# Antibody mutations against ubiquitin-like protein 5

Target, ubiquitin-like protein 5: MIEVVCNDRLGKKVLVKCNTDDTIGDLKKLIAAQTGTHWNKIVLKKWYTIFKDHVSLGDYEIHDGMNLELYYQ

Starting antibody Fv, numbered sequentially along each chain: VH: EVQLVQSGAEVKKPGSSVKVSCKASGGSFSDAIYSWVRQAPGQGLEWMGGILVFLDTANYAQKFQGRVTITADESTSTAYMELSSLRSEDTAVYYCARGPLRGLDSYFDSWGQGTLVTVSS VL: NFMLTQPHSVSESPGKTVTISCTRSSGSIDVYSVYWYQQRPGSAPTTVIYRDDERPSGVPDRFSGSIDSSSNSASLTISGLKTEDEADYYCQSNESRTTGAVFGGGTKLTVL

Structure prediction before any mutation:
Amino acid sequence: MIEVVCNDRLGKKVLVKCNTDDTIGDLKKLIAAQTGTHWNKIVLKKWYTIFKDHVSLGDYEIHDGMNLELYYQ
Amino acid sequence: EVQLVQSGAEVKKPGSSVKVSCKASGGSFSDAIYSWVRQAPGQGLEWMGGILVFLDTANYAQKFQGRVTITADESTSTAYMELSSLRSEDTAVYYCARGPLRGLDSYFDSWGQGTLVTVSS
Amino acid sequence: NFMLTQPHSVSESPGKTVTISCTRSSGSIDVYSVYWYQQRPGSAPTTVIYRDDERPSGVPDRFSGSIDSSSNSASLTISGLKTEDEADYYCQSNESRTTGAVFGGGTKLTVL
Repeated sequence: MIEVVCNDRLGKKVLVKCNTDDTIGDLKKLIAAQTGTHWNKIVLKKWYTIFKDHVSLGDYEIHDGMNLELYYQ
Repeated sequence: EVQLVQSGAEVKKPGSSVKVSCKASGGSFSDAIYSWVRQAPGQGLEWMGGILVFLDTANYAQKFQGRVTITADESTSTAYMELSSLRSEDTAVYYCARGPLRGLDSYFDSWGQGTLVTVSS
Repeated sequence: NFMLTQPHSVSESPGKTVTISCTRSSGSIDVYSVYWYQQRPGSAPTTVIYRDDERPSGVPDRFSGSIDSSSNSASLTISGLKTEDEADYYCQSNESRTTGAVFGGGTKLTVL
């Protein structure tokens, strides 16, 4: 169990508890549940990396407390 | 479409500093990463660092940590790169490059024309 | 961190097909997107492939990108080669931990 920090463009933080075995798509669904958005409208990035839905958090080496950038399509 | 216009060529002495500007027009300035990539004569592209404008957060390649400072001025839509303690090996063309934060098209979707910095005694 | 390895040069005749490889030294090529840039002499780079295999508007469909998981590499393929394709080509990728962009060493394409 890790907690990731998803920062939107307006400076709002969405804190999500998740597992490293979860996919980015799973993380988007957790964010959607907290924010009331559709998961398929969410884009997660870290600088030059656009995170792919089918890849696990562990494969991206996303760790506890890591900051991600949250954008809505 | 975004246009990036850089400041003009510079000739510098070893030990001095240079500050290159990159003015953006078109598109959102704050919804982008502005990166600096240099190219020494006959050499490849080398990422120096970048700034995520809306967070005012810069990151630098380890090689340049402590010598490079990247900033952005939202009021003038201009990014800056300052490189200090110049050496002859710093002679290169310095490019700014823009990566939009929204969309999935490209994160180096615009490049400046380049600024030649020559370091000679 | 990691390196991207490209051949130093490739050459081929007009009308033929050339492939430029880009091999990632560590981490999976499948996990992080690969981008390709063309740089003609005296000019700034331009993007010809993004996100492994997508073309920006205005890039001819004879430019294509691909990923080979078994060799941990990406490829830029240029078919119907034209003399204007003579340029340096760079691959680029990244990893989430360092936030830095990493370029390959570049490949000089000569059209003979």

Every structure and outcome here is computed by a model rather than measured in an experiment.

## Step 1: heavy-chain G50H

What happens when histidine replaces heavy-chain Gly50 in CDR-H2?

Prediction: With G50H, predicted affinity is far lower. The glycine only grazes target Trp47 and Tyr48, and with histidine there the model cannot place the antibody reliably. There may be little room for a side chain beside these two rings. The starting design remains the parent sequence.

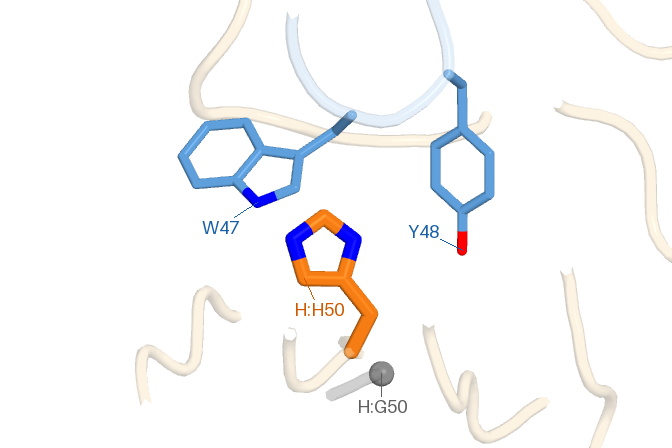
Heavy-chain G50H beside target Trp47 and Tyr48, with the old residue in gray, the new one in orange and the target's residues in blue. Throughout, dashed lines are the polar contacts of just the one model drawn; the discussion ignores those that don't recur across predictions.

## Step 2: light-chain T99F

Light-chain Thr99 lies in CDR-L3. How does phenylalanine compare?

Prediction: The T99F variant is much less likely to bind, by the model, and is set aside. Threonine rests against target Lys46 and Trp47. The larger ring may not fit that space, though the variant yields no dependable pose to check this against.

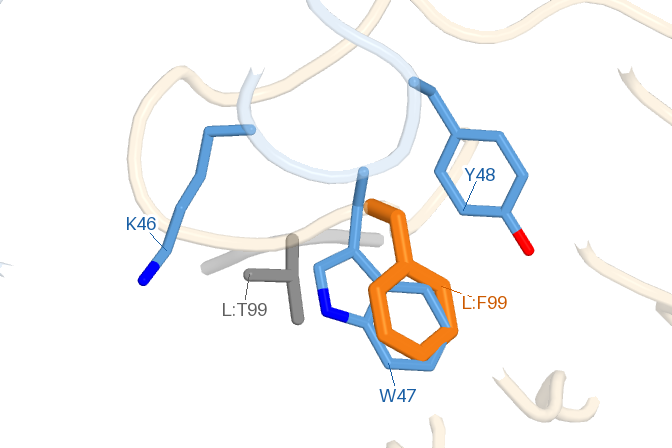
Light-chain T99F, overlaid on the parent's pose, with target Lys46, Trp47 and Tyr48.

## Step 3: light-chain A101P

What does proline do in place of light-chain Ala101, also in CDR-L3?

Prediction: The A101P variant is predicted to bind more tightly and becomes the parent sequence. Both residues lie against target Tyr48, and proline's ring may offer it more nonpolar surface than a methyl group does. The gain comes even though light-chain Ser96 loses its packing with target Phe51, and light-chain Thr99 its packing with target Trp47.

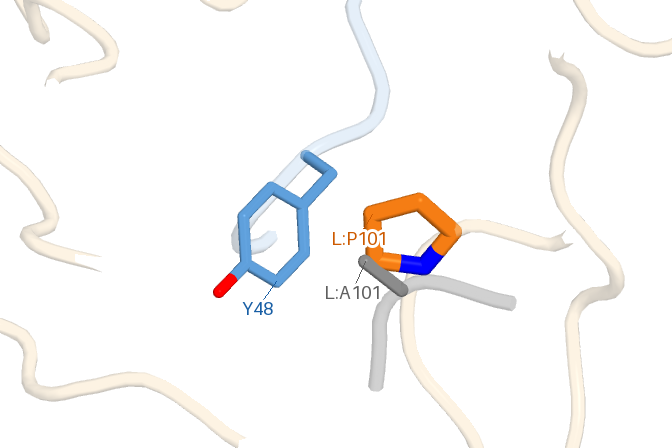
Light-chain A101P next to target Tyr48.

## Step 4: heavy-chain G99R

How does the design fare with arginine instead of heavy-chain Gly99 in CDR-H3?

Prediction: G99R raises predicted affinity and is carried forward. Glycine has no consistent contact with the target, whereas arginine leans on target Tyr48 and hydrogen-bonds to its backbone. A long side chain tipped with hydrogen-bond donors can do both jobs, which probably accounts for the improvement. Heavy-chain Leu104 also comes into contact with target Gln73.

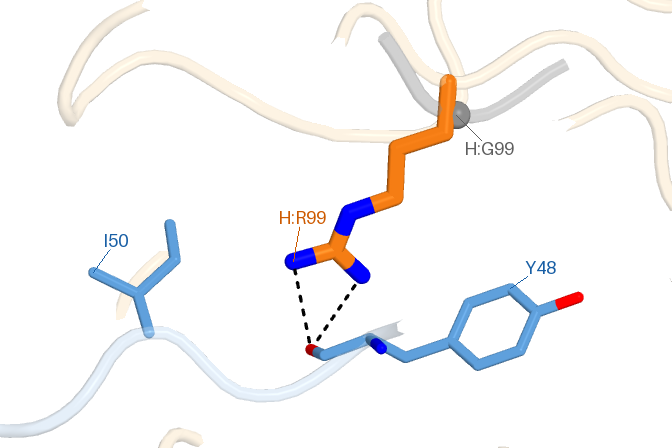
Heavy-chain G99R with target Tyr48 and Ile50.

## Step 5: light-chain G100M

What follows when light-chain Gly100 in CDR-L3 becomes methionine?

Prediction: G100M makes modelled binding far weaker, so glycine stays. Either residue only brushes target Tyr48, but the surroundings change. Heavy-chain Ser35 stops packing against that tyrosine and heavy-chain Trp47 loses its hydrogen bond to it, while light-chain Thr99 gains contact with target Thr49. A side chain here may distort the pocket that holds the tyrosine.

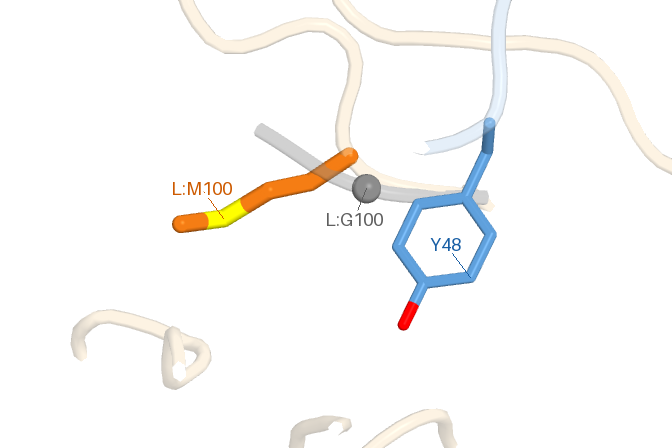
Light-chain G100M near target Tyr48.

## Step 6: light-chain S33T

Threonine adds a single methyl group to light-chain Ser33 in CDR-L1. What is the effect?

Prediction: Predicted affinity falls sharply with S33T, and the mutation is dropped. Serine skims target Lys52, and threonine skims both Ile50 and Lys52. Nearby, light-chain Val31 loses its packing with target Val55. The branched side chain might shift the loop, but these small changes do not explain so large a loss.

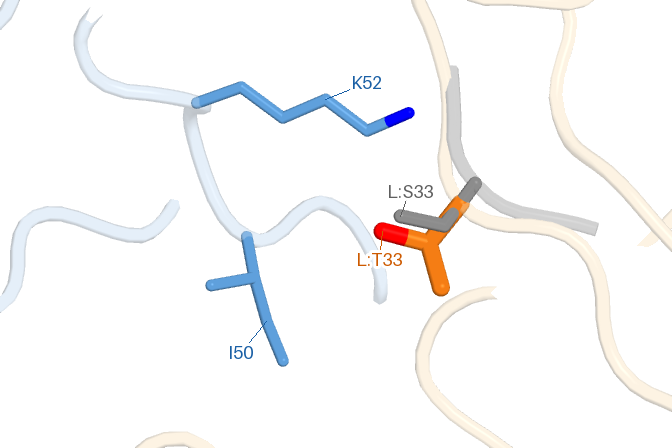
Light-chain S33T with target Ile50 and Lys52.

## Step 7: light-chain S96D

How does aspartate perform in place of light-chain Ser96 in CDR-L3?

Prediction: By the model, S96D leaves the antibody far less likely to bind, and the parent sequence stands. Serine makes no lasting target contact in the parent, and the variant has no reliable pose. Repulsion from nearby target Glu61 is one possible cause, but no contact establishes it.

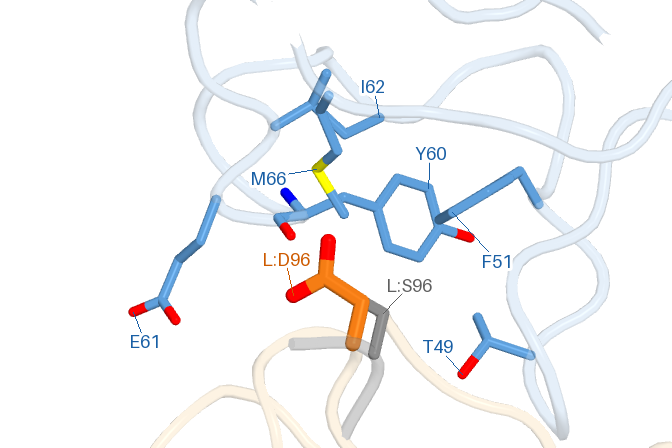
Light-chain S96D with target residues including Phe51, Tyr60 and Glu61.

## Step 8: heavy-chain P100E

What happens if glutamate replaces heavy-chain Pro100 in CDR-H3?

Prediction: P100E leaves predicted affinity about the same, and proline is retained. Both residues make only glancing contact with target Lys45, which suggests that this side chain contributes little to the interface.

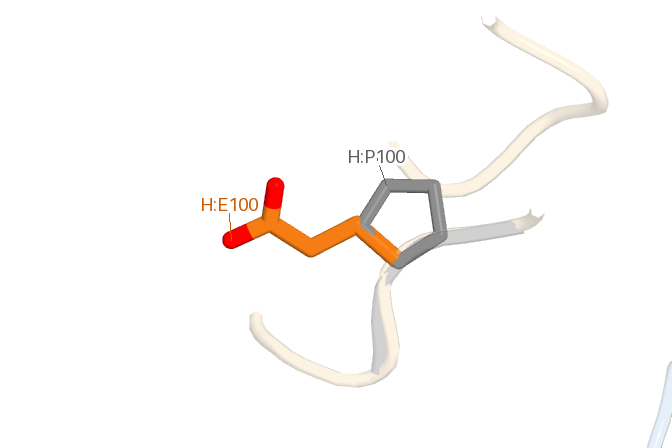
Heavy-chain P100E, with no target residue close enough to be drawn.

## Step 9: heavy-chain R102E

Glutamate reverses the charge of heavy-chain Arg102 in CDR-H3. How does the design respond?

Prediction: Tighter binding is predicted for R102E, which joins the parent sequence. The original arginine puts a positive charge close to target Arg9. Glutamate instead forms a salt bridge with that residue and also lies against target Tyr71. Exchanging repulsion for attraction is the likely benefit.

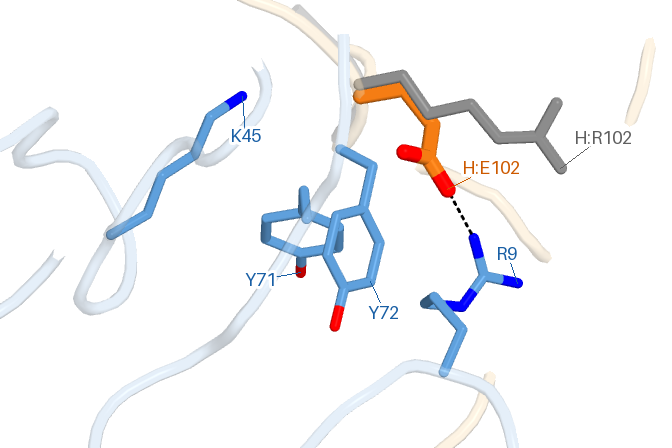
Heavy-chain R102E with target Arg9, Lys45, Tyr71 and Tyr72.

## Step 10: heavy-chain L101W

How does tryptophan compare with heavy-chain Leu101 in the same loop?

Prediction: The L101W variant is predicted to bind more weakly and is not kept. Leucine packs against target Arg9 and Tyr71, and its backbone hydrogen-bonds to target Lys45. Tryptophan preserves all of this and adds packing and a hydrogen bond with target Glu69, so the contacts do not explain the decline. Accommodating the bulky ring may cost more than the new interactions return.

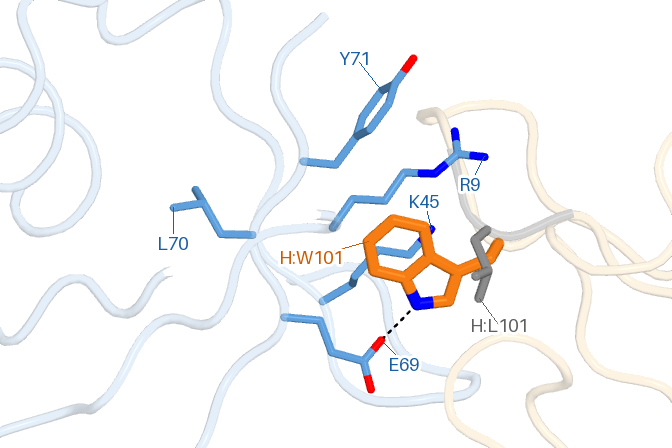
Heavy-chain L101W with target Arg9, Lys45, Glu69, Leu70 and Tyr71.

## Step 11: heavy-chain D31W

What does tryptophan do in place of heavy-chain Asp31 in CDR-H1?

Prediction: Predicted affinity is lower with D31W, so aspartate stays. Its salt bridge with target Arg9 gives way to packing against the same residue. Aromatic rings can pair well with arginine, but from this position a negative charge appears to be worth more.

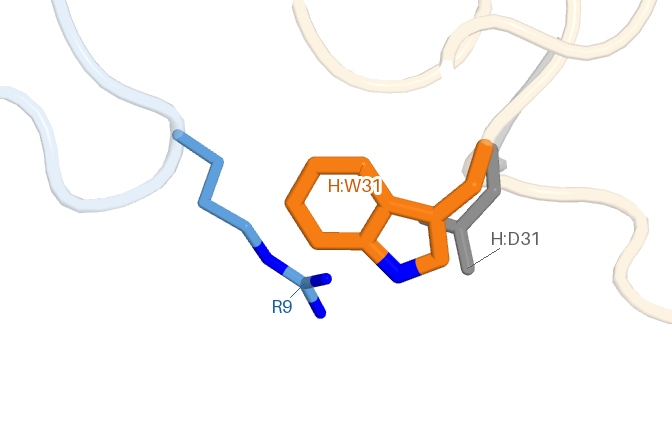
Heavy-chain D31W beside target Arg9.

## Step 12: light-chain P101F

The parent sequence carries light-chain Pro101 in CDR-L3. What if it becomes phenylalanine?

Prediction: The P101F variant is about as likely to bind, by the model, and proline remains. Both rings sit against target Tyr48, suggesting that either supplies suitable nonpolar surface. Light-chain Asn94 gains a hydrogen bond to target Thr49, and light-chain Thr99 regains packing with target Trp47, without a net benefit.

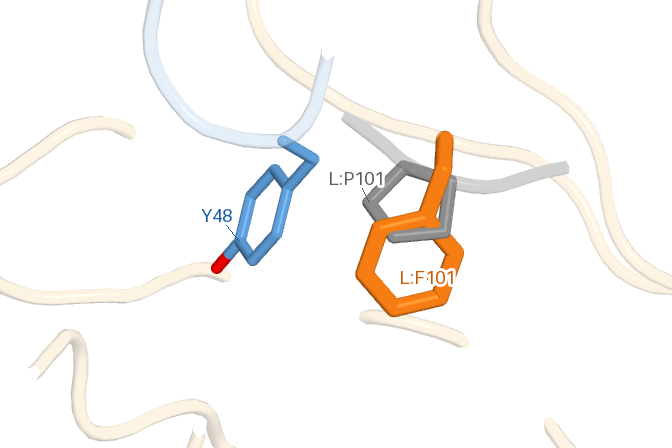
Light-chain P101F next to target Tyr48.

## Step 13: light-chain D52R

What comes of swapping light-chain Asp52 in CDR-L2 for arginine?

Prediction: D52R is predicted to weaken binding greatly and is discarded. Aspartate forms a salt bridge with target Lys52, while the variant has no convincing bound arrangement. Arginine removes the lysine's partner and probably repels it as well.

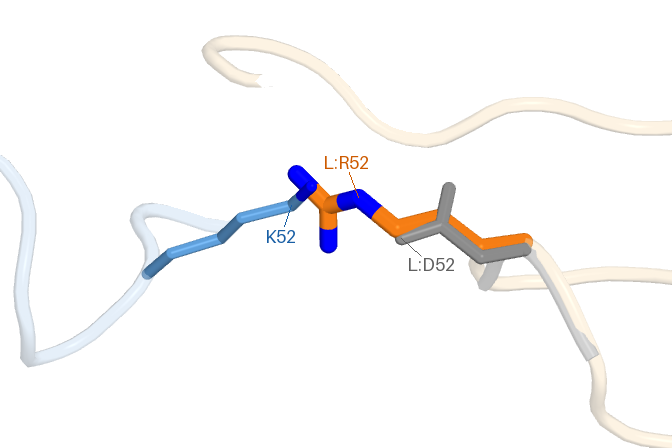
Light-chain D52R, overlaid on the parent's pose, with target Lys52.

## Step 14: light-chain G100K

How does lysine fare in place of light-chain Gly100 in CDR-L3?

Prediction: G100K gives a much lower predicted affinity, leaving the parent sequence unchanged. Glycine lightly touches target Tyr48, but lysine finds no stable partner. Light-chain Thr99 gains packing with target Lys46 and a hydrogen bond to its backbone, and light-chain Asn94 hydrogen-bonds to target Thr49, none of which explains a loss. Since methionine also fares badly, the loop may need glycine's small size or backbone freedom.

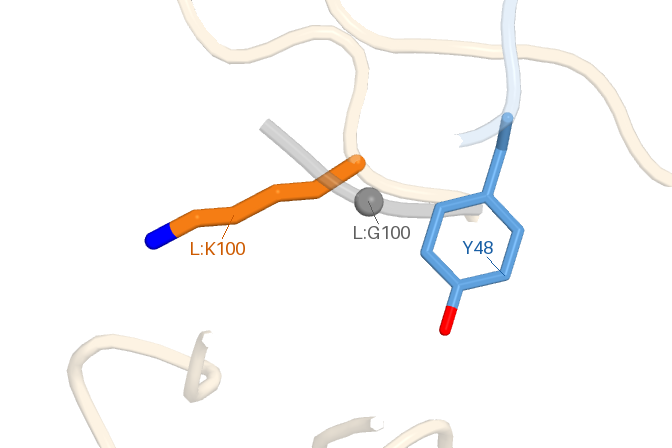
Light-chain G100K near target Tyr48.

## Step 15: heavy-chain F54G

What happens when heavy-chain Phe54 in CDR-H2 becomes glycine?

Prediction: The model finds the F54G variant far less likely to bind, so phenylalanine is kept. Its ring lies against target Arg9, and glycine offers nothing in its place. That loss, perhaps together with a looser loop, seems to outweigh new contacts from light-chain Asn94 to target Thr49 and from light-chain Arg97 to target Glu61.

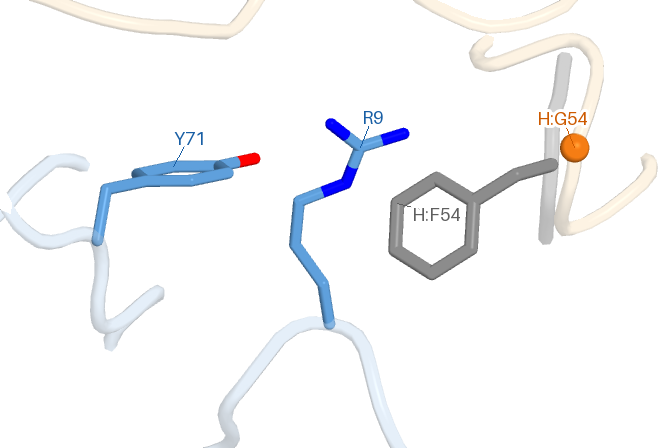
Heavy-chain F54G with target Arg9 and Tyr71.

## Step 16: light-chain R97V

How does valine compare with light-chain Arg97 in CDR-L3?

Prediction: Predicted affinity is higher with R97V, and the variant becomes the parent sequence. Arginine forms a salt bridge with target Glu61. Valine gives that up and nestles among target Lys46, Phe51, Tyr60 and Met66, while light-chain Asn94 gains a hydrogen bond to target Thr49. Covering this largely nonpolar patch appears to be worth more than the charge pair.

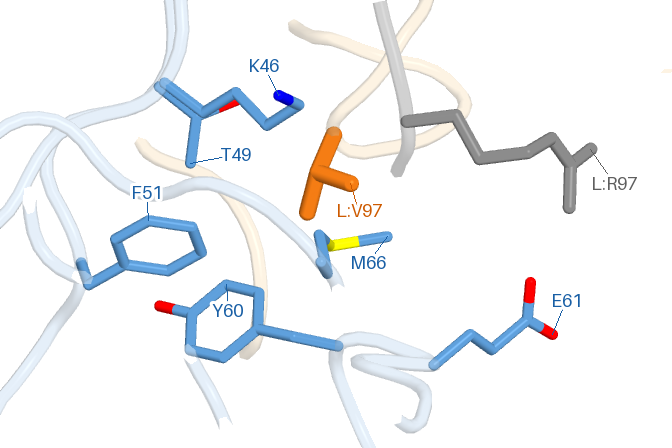
Light-chain R97V with target Lys46, Thr49, Phe51, Tyr60, Glu61 and Met66.

## Step 17: heavy-chain G50D

What does aspartate do in place of heavy-chain Gly50 in CDR-H2?

Prediction: The G50D variant is predicted to bind far more weakly and is not adopted. Where glycine only grazes target Trp47 and Tyr48, aspartate presses against the tyrosine and hydrogen-bonds to it. Heavy-chain Asn59 also gains a hydrogen bond to that residue. However, the tyrosine loses its hydrogen bonds with heavy-chain Ser35 and Trp47 and its packing with heavy-chain Ile33. As with histidine, the added side chain probably crowds the pocket.

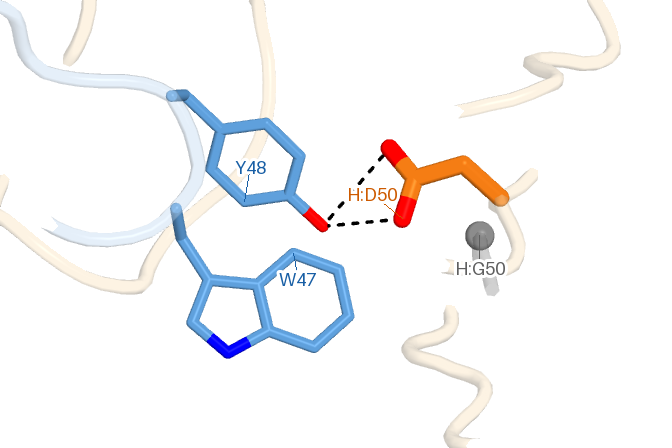
Heavy-chain G50D beside target Trp47 and Tyr48.

## The design with light-chain A101P and R97V, heavy-chain G99R and R102E

The best design in the series carries these four mutations. Its predicted affinity is far higher than that of the starting antibody, and its interface is modelled with confidence.

Final sequence: VH: EVQLVQSGAEVKKPGSSVKVSCKASGGSFSDAIYSWVRQAPGQGLEWMGGILVFLDTANYAQKFQGRVTITADESTSTAYMELSSLRSEDTAVYYCARRPLEGLDSYFDSWGQGTLVTVSS VL: NFMLTQPHSVSESPGKTVTISCTRSSGSIDVYSVYWYQQRPGSAPTTVIYRDDERPSGVPDRFSGSIDSSSNSASLTISGLKTEDEADYYCQSNESVTTGPVFGGGTKLTVL

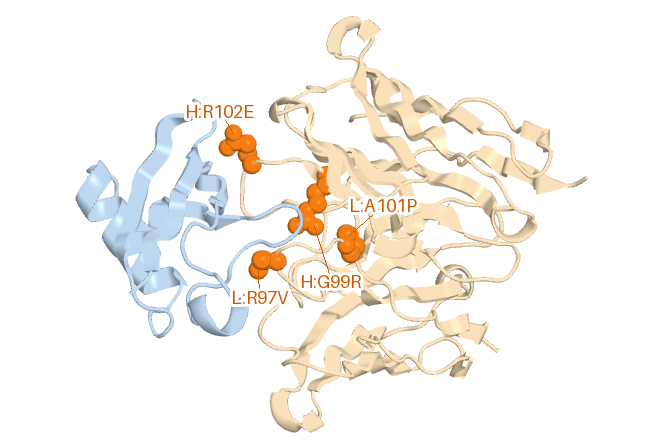
The whole final complex, with the target in pale blue, the antibody in pale orange and the side chains that differ from the start as orange spheres.

## What this target wants from a binder

The predictions favor a snug pocket around target Tyr48. Heavy-chain Ser35 and Trp47 hydrogen-bond to it, heavy-chain Arg99 and light-chain Asn94 engage its backbone, and heavy-chain Ile33 and Phe108 line the site. Proline or phenylalanine at light-chain position 101 adds nonpolar surface. The neighboring target Trp47 rests against heavy-chain Ile33, Leu52 and Asn59.

Around target Arg9, the model prefers acidic side chains at heavy-chain positions 31 and 102, with the aromatic Phe54 alongside. Leucine suits heavy-chain position 101, next to target Tyr71, better than tryptophan does. On the light chain, the predictions favor Asp52 opposite target Lys52, and a compact hydrophobic residue, valine, at position 97 against target Phe51, Tyr60 and Met66.

They argue against adding side chains at heavy-chain Gly50 or light-chain Gly100, enlarging light-chain Ser33 or Thr99, putting aspartate at light-chain position 96, and facing target Arg9 or Lys52 with a positive charge. Extra contacts alone do not ensure higher predicted affinity, especially when they displace those already holding target Tyr48.